A proline, set between a histidine and a tyrosine in a surface loop, lies at the center of the site on the target, a CutA homolog from Pancrustacea. The binder is an antibody Fv whose heavy and light chains both reach this proline. All structures and binding effects described here are predicted by computation, and none has been measured in a laboratory.

Target sequence: MSNGQDTRAVFVTAPSTEVAQTLAQACVNIIPGLTSVYEWEGKVQSDSESLLMIKTSDSKLSKLSEWVVQNHPYDVPEVIALPIQGGSESYINWIKETLKKAPIVKE

Starting design: VH: EVQLVESGGGLVQPGGSLRLSCAASEFTVSSYFMSWVRQAPGKGLEWVSVIYKSGSTLYADSVKGRFTISRDSSKNTLYLQMNSLRAEDTAVYYCARIYFRTPFAYWGQGTLVTVSS VL: DIQMTQPPSPLFASVGDRVTITCRASQSISDKLAWYQQKPGKAPKLLIYKASTLRSGVPSRFSGSGSETEFTLTISSLQPDDFATYYCQQNYSLLATFGQGTKVEIK

The predicted pose of the binder on its target:
Amino acid sequence: MSNGQDTRAVFVTAPSTEVAQTLAQACVNIIPGLTSVYEWEGKVQSDSESLLMIKTSDSKLSKLSEWVVQNHPYDVPEVIALPIQGGSESYINWIKETLKKAPIVKE
Amino acid sequence: EVQLVESGGGLVQPGGSLRLSCAASEFTVSSYFMSWVRQAPGKGLEWVSVIYKSGSTLYADSVKGRFTISRDSSKNTLYLQMNSLRAEDTAVYYCARIYFRTPFAYWGQGTLVTVSS
Amino acid sequence: DIQMTQPPSPLFASVGDRVTITCRASQSISDKLAWYQQKPGKAPKLLIYKASTLRSGVPSRFSGSGSETEFTLTISSLQPDDFATYYCQQNYSLLATFGQGTKVEIK
């Protein structure tokens, strides 16, 4: 297994699969059928959403997160990142190579 | 409280141009997705355009290529530039802001655009 | 485009009636459905979002139900202030679409 210390899995919730597709970048999975449960304004909420799992590098994380926030319809969007502790060598390498070729998304 | 005030409507001939303004108070327009929605006399609501927090834009097919949504952060104002106007563009035009997981929580009072020979 | 269909207008009712307004989507939109009230010469007012969540400050006689393709707005006991036109609107897509409206008129 390859060490994925410089790669990140970034999780973003979206209101629908259609909106999730507008946020998709490079290396992403879009997972439908998410139920989000949280407290908002003193009441428990239950939302039907979609989840994006974006794979990126540590060096690109800040720009990706900013881009997602700026292009996300929510005023307080969920954008959280986890280090990829490891993975199959060919897949980790593919992520790194794909990101080298991807331009920085600009408005 | 959050307020949106549209202006710039009026009478214009077919093929003419008009720029609508929407002045915002109590929030920064660039911090939210902002939309224009119109309503022809006696008809229903029709979404026209949205501008993202990033400045990216999306348009209804009926106005694509003729209308341009924009904003000026220094004036905290949303705009709709309408070119090549047609009779079917006659409507009250509203600006609206998306509030947490809702599409149009805040609306202006609207401004009437009449396209007539 | 996601088409939203409301039944023919007007709907005649008397003060005190239970009024039910339906809305149908041309595809599944999950719970991404909003209801608006509009009176002549006024901007639409958001009543309900996420199909059933009542906006703060909206009277409790209003309620919403449904999911996927079939949605209902209910006014449990119609008041004089409730004679208005009611629109449904999907926010499943950033290409928002509205129903044609249902006007509630005095019988």
């Amino acid at each position: 297994m390859s060490n994925g210390q410089d790669t990140r899995a970034v999780f973003v919730t979206a209101p629908s699969t259609e909106v999730a597709q507008t946020l998709a970048q490079a290396c992403v999975n879009i997972i439908p059928g998410l139920t989000s449960v949280y407290e908002w304004e003193g009441k428990v909420q239950s939302d039907s959403e979609s989840l994006l799992m974006i794979k990126t590098s540590d060096s690109k994380l800040s720009k990706l997160s900013e881009w997602v926030v700026q292009n996300h319809p929510y005023d307080v969007p969920e954008v959280i990142a986890l280090p990829i502790q490891g993975g199959s060598e060919s897949y980790i390498n593919w992520i790194k190579e794909t990101l080298k070729k991807a331009p920085i998304v600009k408005e | 409280e959050v307020q949106l005030v549209e202006s710039g409507g009026g009478l214009v001939q077919p093929g003419g141009s008009l720029r609508l303004s929407c002045a915002a108070s109590e929030f920064t327009v660039s911090s939210y997705f902002m939309s224009w929605v119109r309503q022809a006399p006696g008809k229903g609501l029709e979404w026209v355009s949205v501008i993202y927090k990033s400045g990216s834009t999306l348009y209804a097919d009926s106005v694509k290529g003729r209308f341009t949504i924009s904003r000026d952060s220094s004036k905290n104002t949303l705009y709709l530039q309408m070119n090549s106007l047609r009779a079917e563009d006659t409507a009250v035009y509203y600006c609206a802001r998306i509030y947490f997981r809702t599409p149009f929580a805040y609306w202006g009072q609207g401004t009437l655009v009449t396209v007539s020979s | 485009d996601i088409q939203m269909t409301q039944p023919p207008s007007p709907l005649f009712a008397s003060v005190g009636d239970r009024v039910t307004i339906t809305c149908r989507a041309s595809q599944s939109i999950s719970d991404k459905l909003a209801w608006y009230q509009q009176k002549p010469g006024k901007a639409p007012k958001l009543l309900i979002y996420k199909a059933s969540t009542l906006r703060s400050g909206v009277p409790s006689r209003f309620s919403g139900s449904g999911s996927e393709t079939e949605f209902t707005l209910t006014i449990s006991s119609l008041q004089p202030d409730d004679f208005a036109t009611y629109y449904c609107q999907q926010n499943y897509s950033l290409l928002a679409t509205f129903g044609q409206g249902t006007k509630v008129e005095i019988k």

Numbering runs sequentially along each chain rather than by an antibody scheme. Binder residues are marked heavy or light, and all others belong to the target. Each mutant is made from, and compared with, the best design so far, called the reference.

## Mutant 1: light S30V

Light S30, in CDR-L1, only grazes target S48. With valine there, the mutant scores above the starting design and becomes the reference. The contact with S48 remains marginal, so the interface offers no clear explanation.

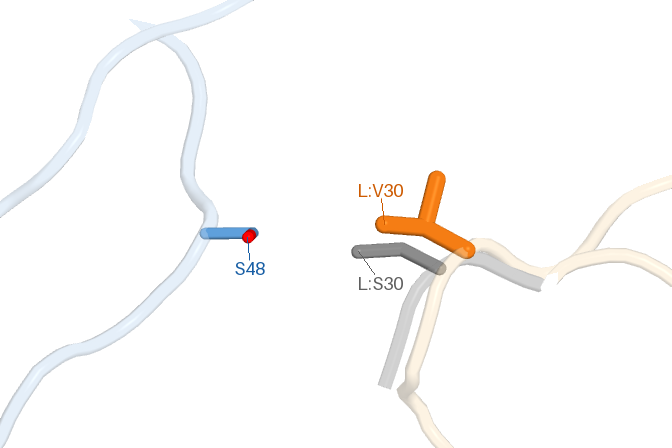
Light S30V beside target S48, with the old side chain in gray, the new one in orange and the target in blue. The close-ups each come from a single predicted structure, whose polar contacts are dashed; the text goes by what most predictions agree on, which may be fewer bonds.

## Mutant 2: light K32R

Light K32, also in CDR-L1, rests on P15 and hydrogen-bonds to the backbone of P15 and S48. Arginine is predicted to impair binding severely and is not kept. No reliable model of the complex emerges. Because the charge is preserved, the likely problem is fit: these backbone groups may accommodate lysine's compact amine but not a broad guanidinium.

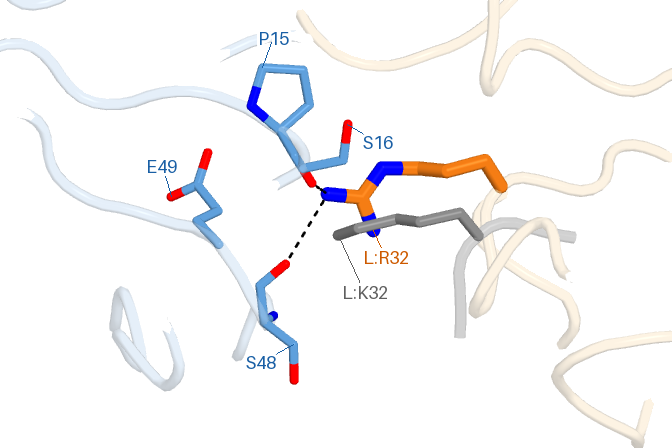
Light K32R with target P15, S16, S48 and E49.

## Mutant 3: heavy S54F, heavy R101L, light Y92F

Heavy S54 in CDR-H2 hydrogen-bonds to Q70 and N71. Heavy R101 in CDR-H3 lies against Y38 and Y74 and forms salt bridges with D47 and E49, while light Y92 in CDR-L3 contacts S16 and E18. The mutant ranks far worse, and the reference stands. Its placement on the target is uncertain. Replacing polar groups with hydrophobic ones plausibly costs hydrogen bonds and charge pairing, but no single change can be blamed.

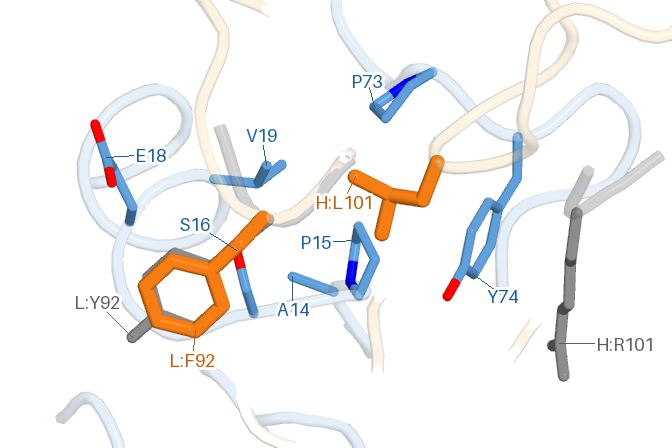
Heavy R101L and light Y92F, laid onto the earlier design's pose, with target P15, S16, E18, P73 and Y74.

## Mutant 4: light K32I, light L94I

Light K32 bonds to the backbone of P15 and S48, and light L94 in CDR-L3 sits against V19 and P73. The double isoleucine mutant is a much poorer predicted binder and is discarded. It yields no dependable pose. Isoleucine cannot make lysine's side-chain hydrogen bonds, which fits the reading of mutant 2, although light L94I may also contribute.

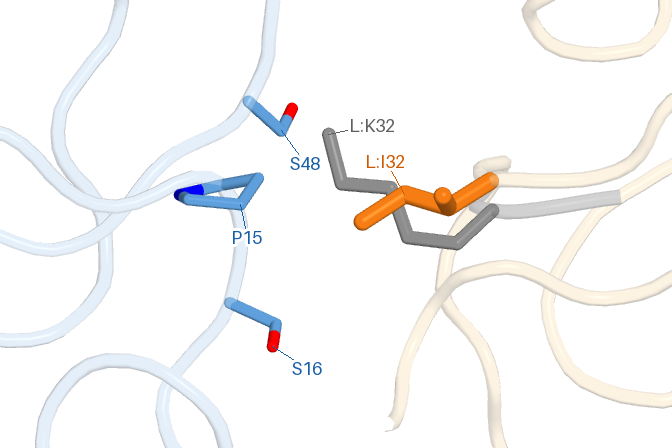
Light K32I with target P15, S16 and S48.

## Mutant 5: heavy Y32H, heavy T102I

Heavy Y32 in CDR-H1 leans on D75, whereas heavy T102 in CDR-H3 has no lasting target contact. Together the changes are predicted to improve binding, and both enter the reference. Heavy H32 hydrogen-bonds to D75, heavy I102 meets the aromatic residues Y38 and W40, and the unchanged heavy R97 gains a salt bridge to D75. The benefit could come from the polar contacts, the hydrophobic packing or both.

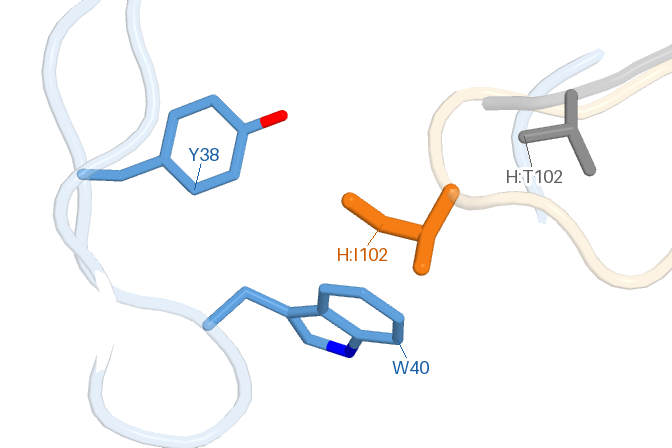
Heavy T102I with target Y38 and W40, the old binder laid onto the new pose.

## Mutant 6: heavy F33Y, heavy P103V, light V30I

Heavy F33 in CDR-H1 covers N71, H72 and P73. Heavy P103 makes no consistent contact, and light V30 brushes S48. This combination scores far below the reference and is dropped. The complex cannot be modelled with confidence, leaving the cause unresolved.

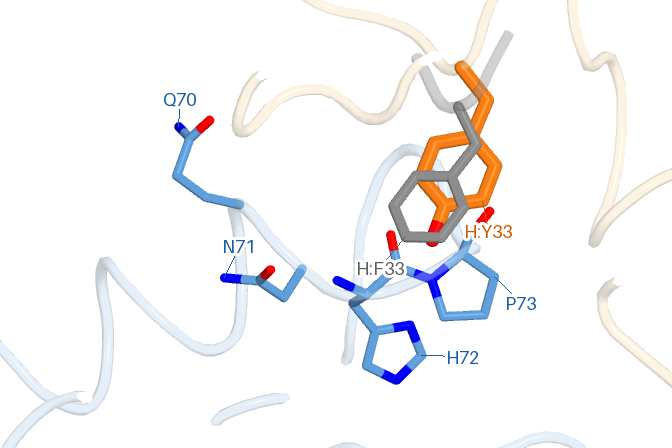
Heavy F33Y with target Q70, N71, H72 and P73.

## Mutant 7: heavy Y52L, heavy Y99S, heavy I102T

Heavy Y52 in CDR-H2 lies against N71, heavy Y99 in CDR-H3 skims P73, and heavy I102 contacts Y38 and W40. The result is far inferior by the score, so the reference is unchanged. Heavy L52 still reaches N71, but heavy S99 and heavy T102 have no stable contacts. Salt bridges from heavy R97 to D75 and heavy R101 to E49 disappear, as does packing of heavy F104 against W40. These losses probably outweigh new contacts at Y74 and E18.

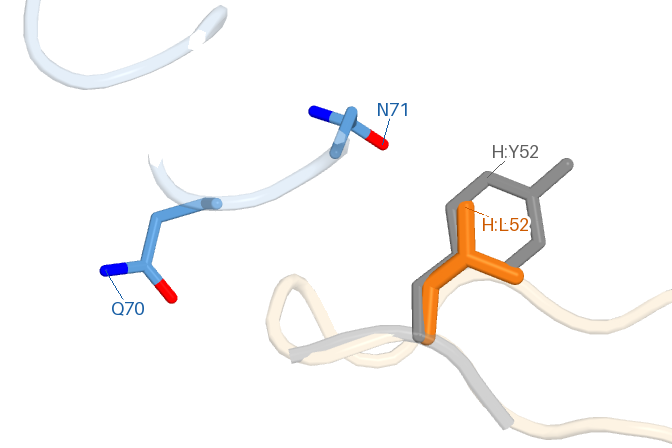
Heavy Y52L with target Q70 and N71.

## Mutant 8: heavy K53R

Heavy K53 in CDR-H2 lies along Q70 and hydrogen-bonds to the backbone of V69, H72 and Y74. Arginine ranks worse, and lysine stays. The local bonds survive and heavy R101 gains one to Y38, but heavy I102 loses Y38 and W40, and heavy F104 also leaves W40. Accommodating the larger side chain may shift the binder enough to loosen CDR-H3.

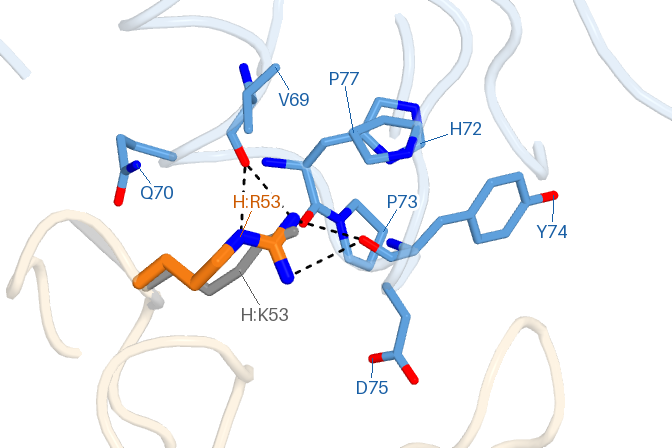
Heavy K53R with target V69, Q70, H72, Y74 and their neighbors.

## Mutant 9: heavy Y52K, heavy I98V, heavy Y99D

Heavy Y52 contacts N71, heavy I98 has no persistent target partner, and heavy Y99 scarcely reaches P73. The mutant is a better predicted binder, and all three changes are carried forward.

Heavy K52 keeps the N71 contact, and heavy V98 just reaches P73 and D75. Heavy D99 settles against Y74 and D75 and hydrogen-bonds to the D75 backbone, despite the neighboring negative charges. Next to it, heavy F100 gains packing with P15 and P73 and a main-chain hydrogen bond to P73. In exchange, heavy R97 loses its salt bridge to D75, and heavy R101 loses Y38 and E49. A closer fit of CDR-H3 to the proline loop probably explains the gain, though the changes are not separated.

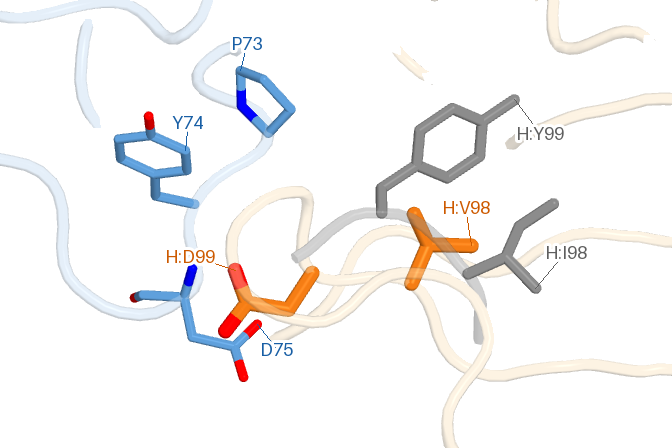
Heavy Y99D and heavy I98V with target P73, Y74 and D75.

## Mutant 10: heavy H32K, heavy F33V

Heavy H32 hydrogen-bonds to D75, and heavy F33 spans N71 to P73. The pair of changes is predicted to impair binding greatly, and neither is kept. Heavy K32 forms a salt bridge with D75 and heavy K53 gains a bond to its backbone, but heavy V33 retains only P73. The short, branched valine may fill this space poorly, or lysine may suit its position less well than histidine. An added salt bridge does not guarantee a better prediction.

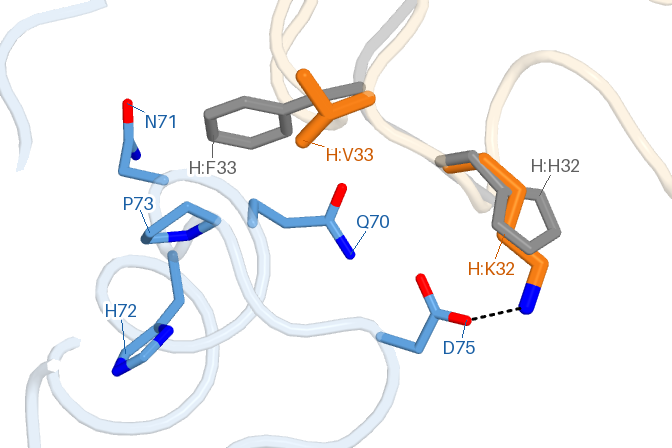
Heavy F33V and heavy H32K with target Q70, N71, H72, P73 and D75.

## Mutant 11: heavy H32Y, heavy K52Y, light V30S

These changes restore starting residues where heavy H32 bonds to D75, heavy K52 meets N71 and light V30 grazes S48. The mutant scores below the reference, which is retained. The restored residues make the same contacts as those they replace, and only the packing of light L94 against V19 is lost. The contacts explain little, but the earlier changes evidently help as a group.

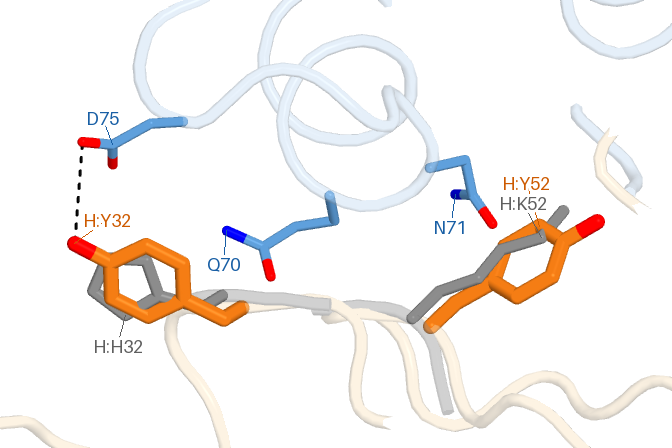
Heavy K52Y and heavy H32Y with target Q70, N71 and D75.

## Mutant 12: heavy F33Y

This change, now made alone, adds a hydroxyl to the ring covering N71, H72 and P73. Tyrosine is inferior by the score and is not adopted. It keeps the packing and adds a hydrogen bond to the N71 backbone, while heavy K52 loses contact with N71. The new bond may not repay that loss and the cost of stripping water from the hydroxyl.

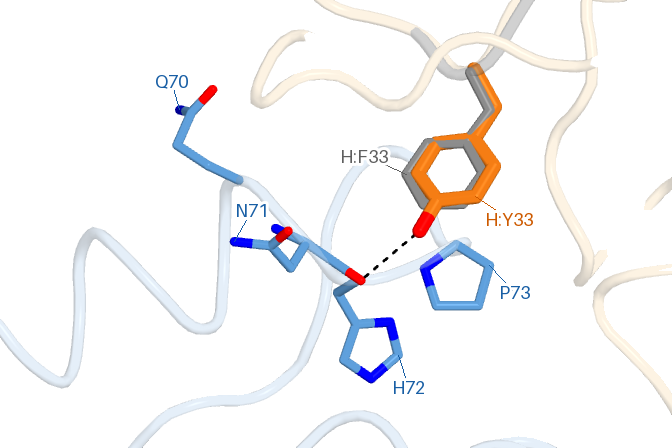
Heavy F33Y beside target Q70 through P73.

## Mutant 13: heavy F100Y, light D31N

Heavy F100 sits among P15, P73 and Y74, and light D31 in CDR-L1 lightly touches S48. The mutant is a poorer predicted binder and is set aside. Heavy Y100 holds only P73, while light N31 stays peripheral. Hydrogen bonds from heavy R101 to V76 and light K50 to Q45 are also lost. The hydroxyl may be unwelcome on this largely nonpolar patch, although the light chain change could matter too.

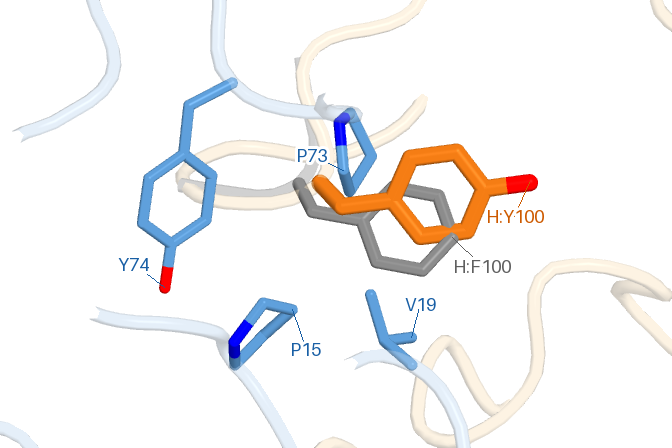
Heavy F100Y with target P15, V19, P73 and Y74.

## Mutant 14: heavy D99M, heavy R101V, light V30T

Heavy D99 and heavy R101 both contact Y74 and hydrogen-bond to the backbone, at D75 and V76 respectively. Light V30 is at the fringe, near S48. This set ranks far worse and leaves the reference in place. Heavy M99 hardly reaches D75, heavy V101 keeps only Y74, and light T30 remains marginal. Heavy F100 also loses its main-chain bond to P73. Losing this backbone network probably costs more than relieving the repulsion with D75 returns.

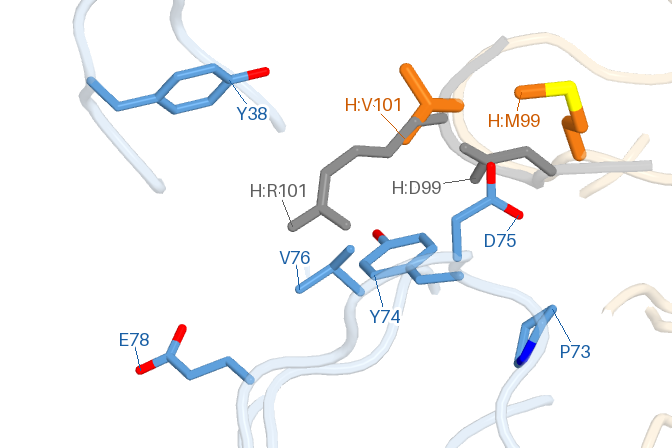
Heavy R101V and heavy D99M with target Y38, P73, Y74, D75, V76 and E78.

## Mutant 15: heavy F100Y, heavy R101K, light Y92F

Heavy F100 contacts P15, P73 and Y74, heavy R101 engages Y74 and V76, and light Y92 lies over S16 and E18. The changes are predicted to impair binding and are not retained. Light F92 preserves its contacts, and heavy K101 forms salt bridges with D47 and E49. However, the backbone bonds to P73 and V76 vanish, heavy Y100 misses P15, and heavy D99 disengages from Y74 and D75. Charge pairing seems not to replace a close fit along the loop.

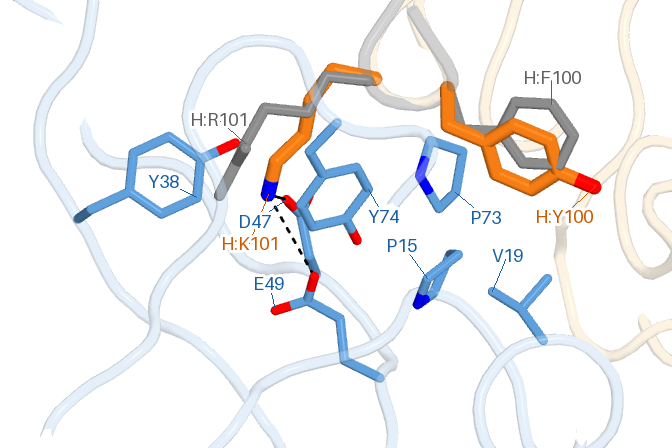
Heavy R101K and heavy F100Y with target P15, D47, E49, P73, Y74 and nearby residues.

## Mutant 16: heavy S31N, heavy F33L, light Y92N

Heavy S31 in CDR-H1 skims D75, heavy F33 covers N71 to P73, and light Y92 contacts S16 and E18. The mutant scores about level with the reference, which is kept. Heavy N31 stays marginal, heavy L33 touches only P73, and light N92 retains just the main-chain bond to S16. Heavy K53 gains a bond to the D75 backbone as heavy R101 loses its bond to V76. Neither aromatic ring appears indispensable, though opposing effects may cancel. Since leucine loses the same contacts as valine, those losses alone cannot explain mutant 10.

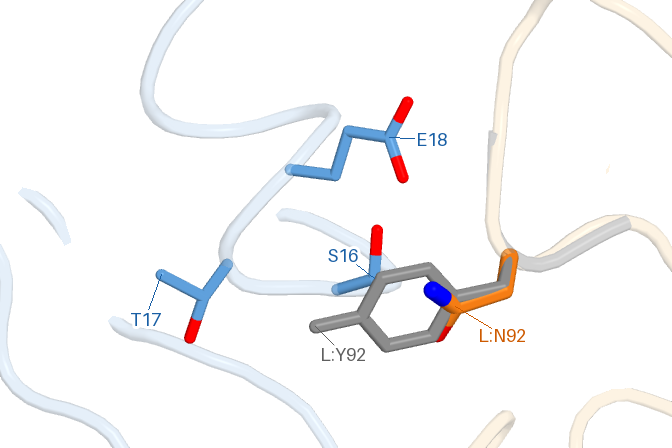
Light Y92N with target S16, T17 and E18.

## Final design and target preferences

Mutant 9 is the best design overall. It ranks far better than the start and has a confidently modelled interface. It carries light S30V and the heavy chain changes Y32H, Y52K, I98V, Y99D and T102I, although heavy I102 is no longer among the steady contacts.

Final design: VH: EVQLVESGGGLVQPGGSLRLSCAASEFTVSSHFMSWVRQAPGKGLEWVSVIKKSGSTLYADSVKGRFTISRDSSKNTLYLQMNSLRAEDTAVYYCARVDFRIPFAYWGQGTLVTVSS VL: DIQMTQPPSPLFASVGDRVTITCRASQSIVDKLAWYQQKPGKAPKLLIYKASTLRSGVPSRFSGSGSETEFTLTISSLQPDDFATYYCQQNYSLLATFGQGTKVEIK

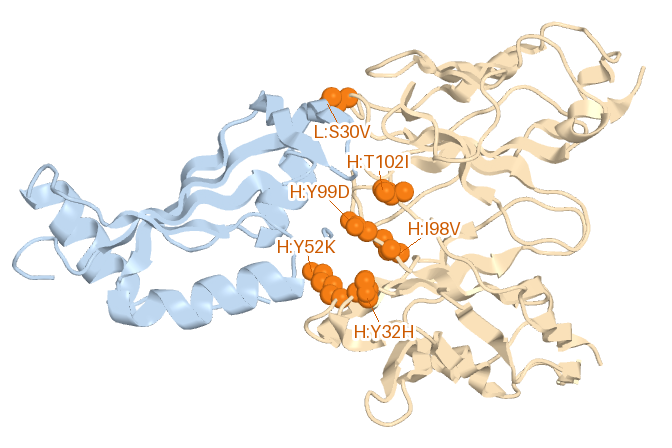
The final complex, with the target in pale blue, the binder in pale orange and side chains that differ from the start as orange spheres.

The predictions favor a binder that hydrogen-bonds to the target backbone from V69 to V76 and covers P73 with nonpolar side chains. Lysine is preferred to arginine at heavy 53 and, strongly, at light 32, which engages the backbone at P15 and S48. In CDR-H3, the favored combination is heavy D99, heavy F100 and heavy R101, a plain aromatic ring between two polar backbone partners, although that evidence comes from combined changes. Heavy 33 suits phenylalanine, with leucine tolerated in one combination, and heavy H32 provides a hydrogen bond to D75. Heavy S54, light K50, light S93 and light L94 complete the modelled interface but are not tested individually.

The predictions disfavor tyrosine at heavy 33 and, less certainly, at heavy 100, as well as combinations that put hydrophobic residues in place of the side chains bonded to the target backbone. They also disfavor salt bridges gained at the expense of the fit around the proline loop.